# Designing a minibinder against flagellar assembly factor FliW

Target sequence: MILQTKHFGELNIDEGKVITFPEGIPGFPDHKRYVFIFDEEDENSPFCWLQSVDDGDIAFALVNPLKIYSDYSPEVDNEHTEALGEFSESDLIVYAIVVVPEDITQMTANLKAPIIINIKTKIGMQVIAQNEEYEVKHKIFNDLQEYASAKEGV

Starting binder: MKYTYKEKKERRKLFKKLAMKLFKPVPVFSEEWKRILVEIMPPRFFETHGEDFTEEDLEKYFREVLRNIVKYKKEKGQDKEIVEFLEEYLKQ

Structures and outcomes alike are computed rather than measured, with each effect inferred by comparing predicted interfaces.

## R12M/L37M/M41D

R12M/L37M/M41D is predicted to bind far worse than the starting design, which remains the baseline. Originally, binder R12 rests against target H7, L37 against target F141, and M41 grazes target I104. Aspartate may be costly beside that hydrophobic residue, but the candidate cannot be placed reliably, so the cause stays open.

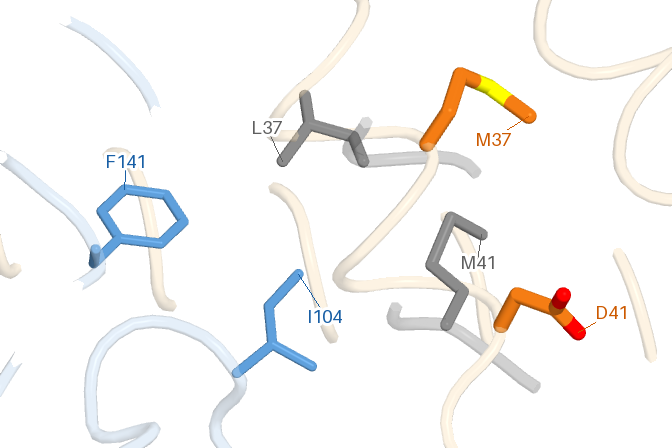
L37M and M41D are overlaid on the earlier pose near target I104 and F141, with old side chains gray, new ones orange and target residues blue. These views use one predicted model apiece and draw its polar contacts as dashes; some don't hold up in repeat predictions, and the text doesn't count them.

## E31N/E32N/I69L

With E31N/E32N/I69L, predicted affinity falls sharply. In the baseline, binder E31 brushes target E152, while E32 lies along A148, K151 and E152 and hydrogen-bonds to the E152 backbone. Binder I69 meets target F141. Removing acids near target D42 and E152 might seem helpful, yet no dependable complex emerges.

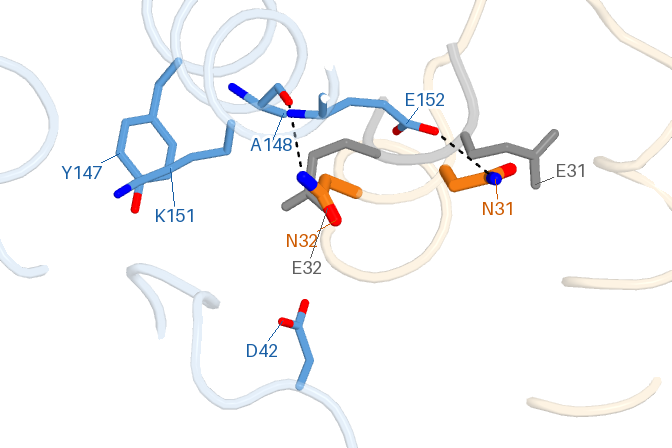
E32N and E31N are shown with target D42, A148, K151 and E152.

## N68W/I69D

The model ranks N68W/I69D lower than the baseline. Binder W68 keeps the contact with target D103 and reaches E102, but D69 only skims T105 and F141, whereas isoleucine sat against the F141 ring. A carboxylate is probably a poor partner for that ring, although the two replacements are not separated.

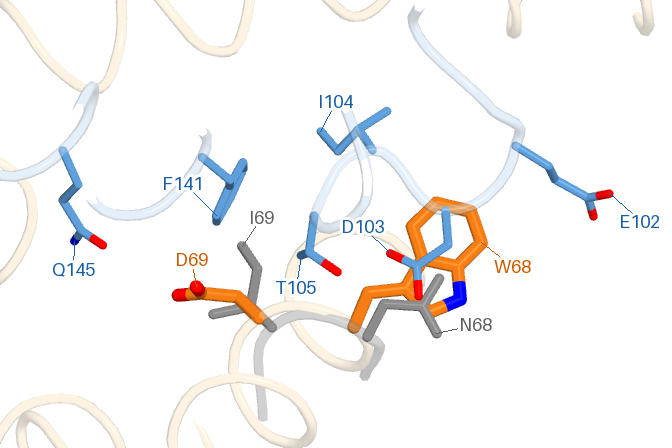
N68W and I69D appear beside target E102, D103, T105 and F141.

## I36F/I40L

I36F/I40L scores level with the baseline and is not kept. Phenylalanine at binder position 36 retains target Y147 and A148 and adds S45, P46, F47 and L144. Leucine at 40 holds target F47 and M107 but loses I104. Gains and losses may cancel, or the added contacts may contribute little.

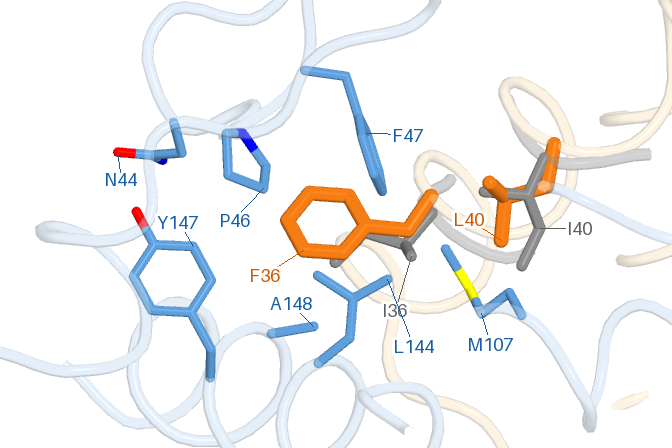
I36F and I40L are drawn with target P46, F47, M107, L144, Y147 and A148.

## Y5W/S30R

Y5W/S30R is much less likely to bind, by the model. Binder Y5 originally lies across target Q4, T5, G9 and E10, and S30 touches target E152. Both new side chains are bulkier and may not fit, but without a trustworthy pose neither can be blamed.

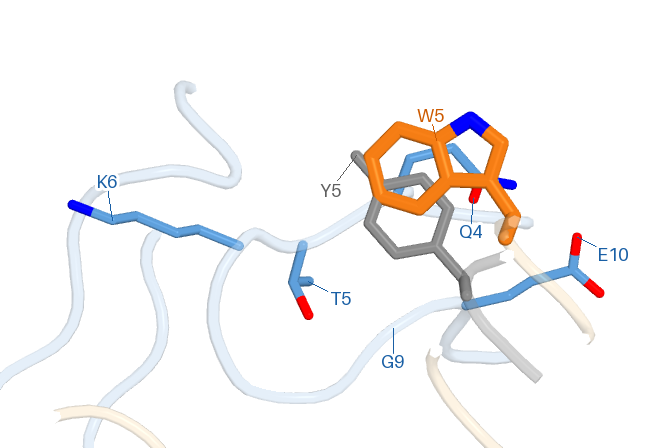
Y5W is shown near target Q4, T5, G9 and E10.

## L37R/I40V/M41L

Predicted affinity drops steeply for L37R/I40V/M41L. The candidate puts a charge where binder L37 meets target F141, shortens I40 against target F47, I104 and M107, and reshapes M41 near I104. These changes could weaken a hydrophobic patch, though the model settles on no arrangement that would confirm it.

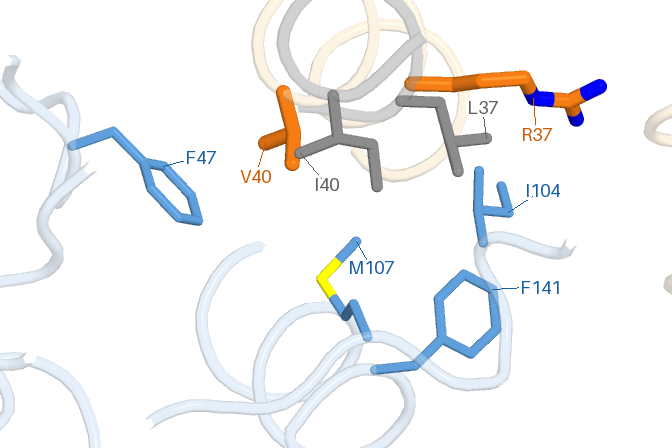
I40V and L37R appear with target F47, I104, M107 and F141.

## E31Q/R44Q

E31Q/R44Q leaves predicted binding about unchanged, and the baseline stands. Binder Q31 is as marginal to target E152 as glutamate was. Binder Q44 keeps target P101 and E102 but loses V100, suggesting that arginine's length and charge are not essential here.

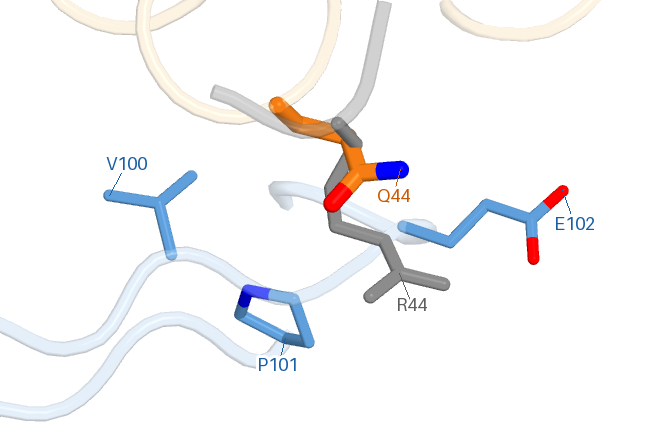
R44Q is drawn beside target V100, P101 and E102.

## E31R/E39W/I69V

E31R/E39W/I69V scores below the baseline. Binder R31 gains a hydrogen bond to the target E152 backbone. Binder W39 removes a charge near target D39 and D42, but trades the S45 hydrogen bond and F47 contact for F38, D39 and W49. Binder V69 hardly reaches target F141, and I36 loses target Y147 and A148. These losses plausibly outweigh the gains, which include a salt bridge from binder K16 to target E41.

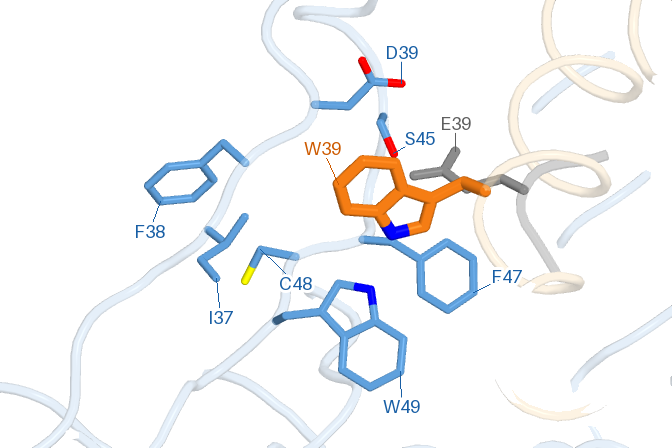
E39W is shown among target F38, D39, S45, F47 and W49.

## K8M/I36V/P43M

K8M/I36V/P43M is predicted to bind better and becomes the baseline. Binder K8 only grazed target K6, whereas M8 lies against H7, F8 and G9. Binder P43 had no stable partner, whereas M43 reaches target F47, W49 and V100. The smaller binder V36 keeps target Y147 and gives up A148.

Binder Y3 and Y5 also form backbone hydrogen bonds with target E10, as Y5 shifts toward L11. Flexible, nonpolar methionines should suit these aromatic surfaces, but the improvement belongs to the three replacements together.

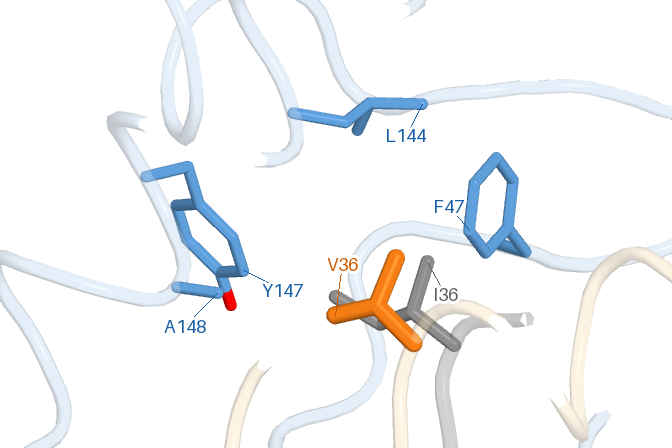
I36V appears with target F47, L144, Y147 and A148.

## K13R/R44Q

K13R/R44Q ranks alongside the new baseline and is not adopted. Binder R13 turns a faint contact with target E41 into a salt bridge, and Q44 touches target V100, P101, E102 and now I104. Binder E32 also pairs with target K151. The extra ion pairs may add little because water competes for them.

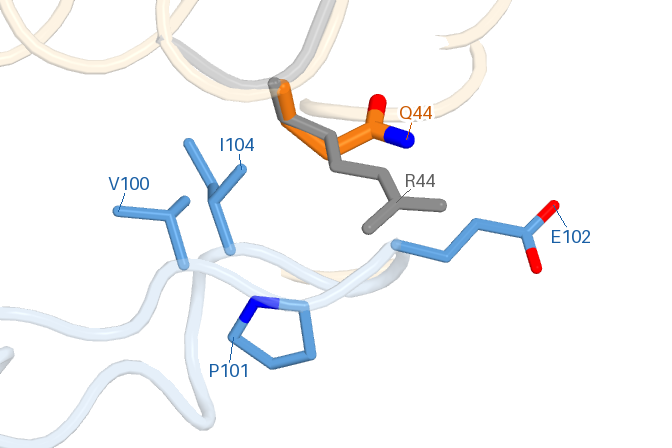
R44Q is shown with target V100, P101, E102 and I104.

## E31Q/K76L

Predicted affinity rises with E31Q/K76L, and both replacements are carried forward. Binder Q31 still only brushes target E152, while L76 just reaches target N142, where lysine had no lasting contact. The clearer change is indirect: binder K73 and Q78 gain hydrogen bonds to N142. Leucine may help position them, although it is not tested alone.

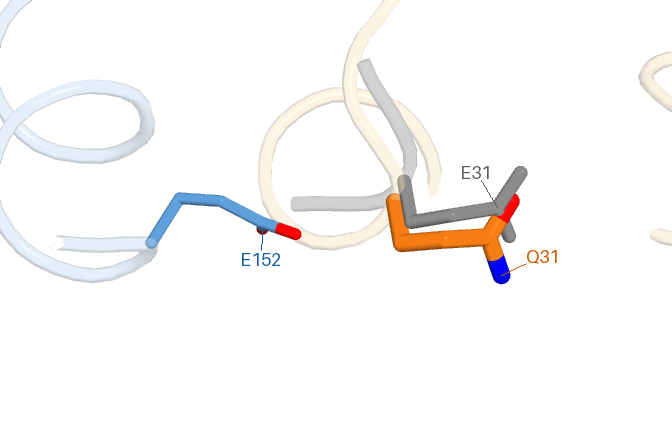
E31Q is drawn next to target E152.

## Q31I/E39D/R44A

Q31I/E39D/R44A makes no clear difference to predicted binding, so the baseline stays. Binder I31 hydrogen-bonds through its main chain to target E152. The shorter acid at binder position 39 keeps target F47 and stays near D39 and D42, but loses the bond to S45. Binder A44 retains only target E102, giving up P101 and V100, including a backbone hydrogen bond. A new bond from binder Y61 to the target E102 backbone may compensate.

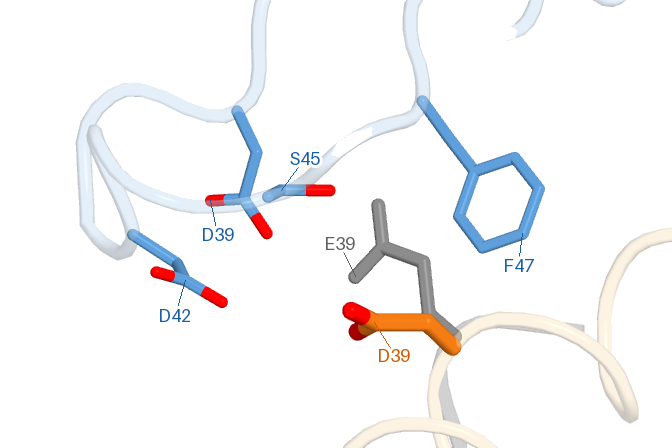
E39D appears beside target D39, D42, S45 and F47.

## T4R/K16N/S30Y

The model places T4R/K16N/S30Y far below the baseline. None of the new residues holds a stable contact: binder position 4 loses its light touch on target F8 and E10, 16 its salt bridge to target D39, and 30 its contact with target E152. The backbone bonds from binder Y3 and Y5 to target E10 also vanish, suggesting that the binder's N-terminal end comes loose.

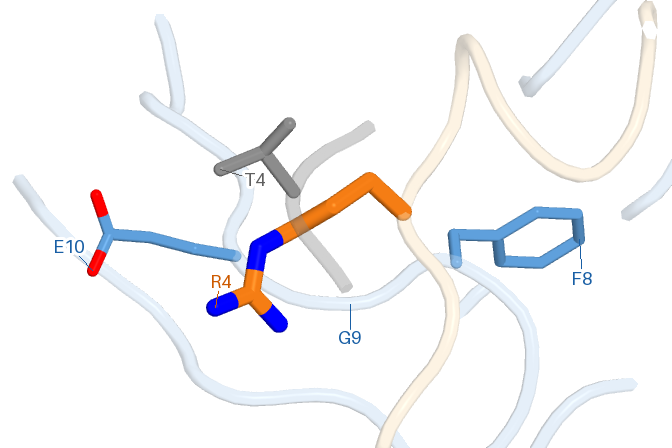
T4R is shown near target F8, G9 and E10, with the old binder overlaid on the new pose.

## R44Q/K73Y

R44Q/K73Y is predicted to bind worse. Binder Q44 loses target V100 and its backbone hydrogen bond. Binder Y73 still bonds to target Q145 but not N142, which also loses its bond from binder Q78. Since earlier candidates tolerate R44Q, the disruption around N142 is the likelier explanation, though unproven.

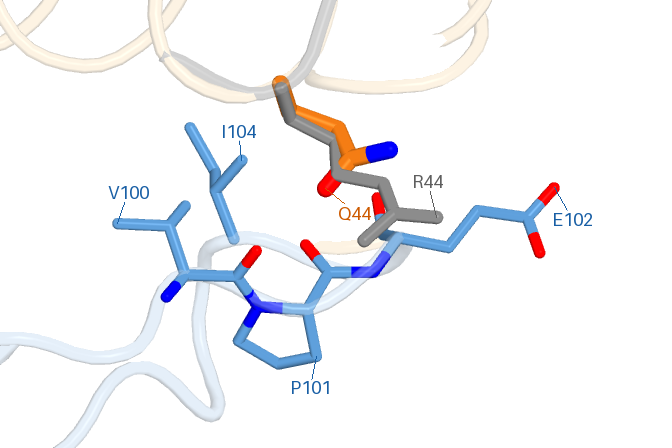
R44Q is drawn with target V100, P101, E102 and I104.

## I40P/M43K

I40P/M43K ranks far lower, with no credible bound structure. In the baseline, binder I40 and M43 share target F47, with I40 also covering I104 and M107, and M43 covering V100. Proline could break the binder's second helix, and lysine would bring charge to a nonpolar surface. Either might account for the result.

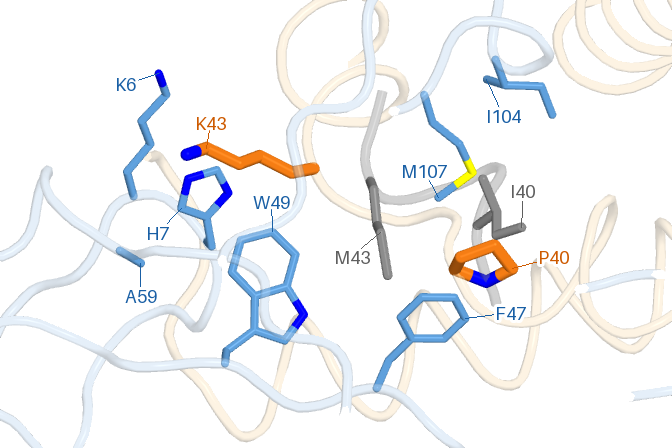
I40P and M43K are overlaid on the earlier pose near target F47, W49, I104 and M107.

## K9R/R44Q

K9R/R44Q scores about the same as the baseline and is set aside. Binder R9 preserves lysine's salt bridge to target E40, so either base appears to serve. Binder Q44 again lets go of target V100 while keeping P101 and E102, and binder I69 gains target T105.

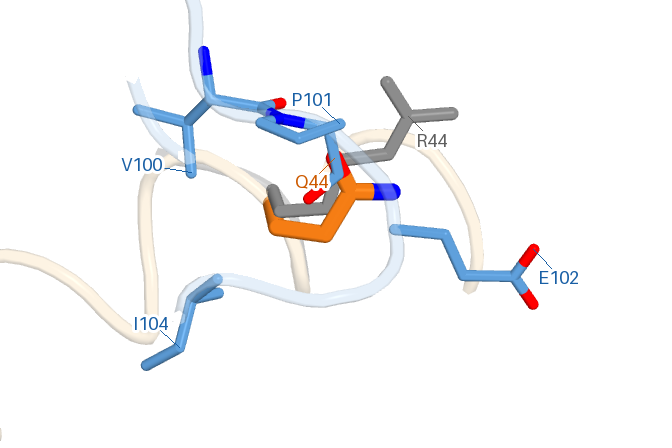
R44Q is shown alongside target V100, P101, E102 and I104.

## What FliW favors in a binder

The best design carries K8M/E31Q/I36V/P43M/K76L. It is predicted to bind far better than the starting design, and its modelled interface is confident.

Final binder: MKYTYKEMKERRKLFKKLAMKLFKPVPVFSQEWKRVLVEIMPMRFFETHGEDFTEEDLEKYFREVLRNIVKYKKELGQDKEIVEFLEEYLKQ

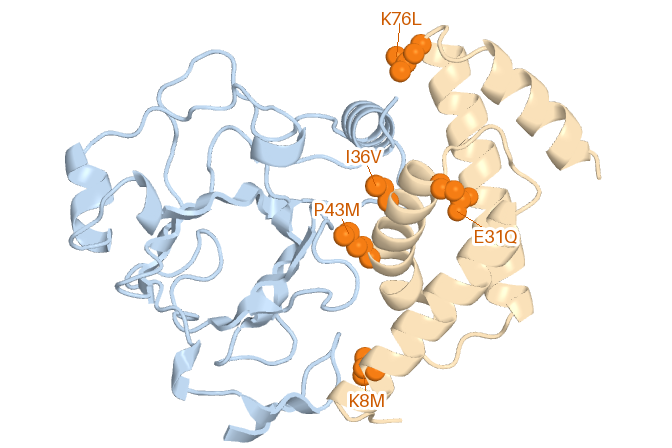
The whole final complex shows the target in pale blue, the binder in pale orange and the side chains that differ from the start as orange spheres.

The predictions favor a hydrophobic center. Binder I40, M43 and V65 together cover target F47, V100, I104 and M107, while binder W33, L37, I69 and Y72 gather around target F141. Binder M8 and Y5 add nonpolar contact at target F8.

Polar contacts surround this center. Binder Y3 and Y5 make backbone bonds to target E10, basic residues at binder 9, 13 and 16 pair with target E40, E41 and D39, and binder K73 and Q78 hydrogen-bond to target N142. Binder positions 31, 36 and 44 appear more tolerant.

Because replacements always come in groups, the warnings are inferences. The predictions argue against charge at binder 37, 41, 43 or 69, proline at 40, shrinking I69, large side chains at 30, and changes that cost the bonds to target E10 or N142. Extra contacts alone do not ensure a better prediction.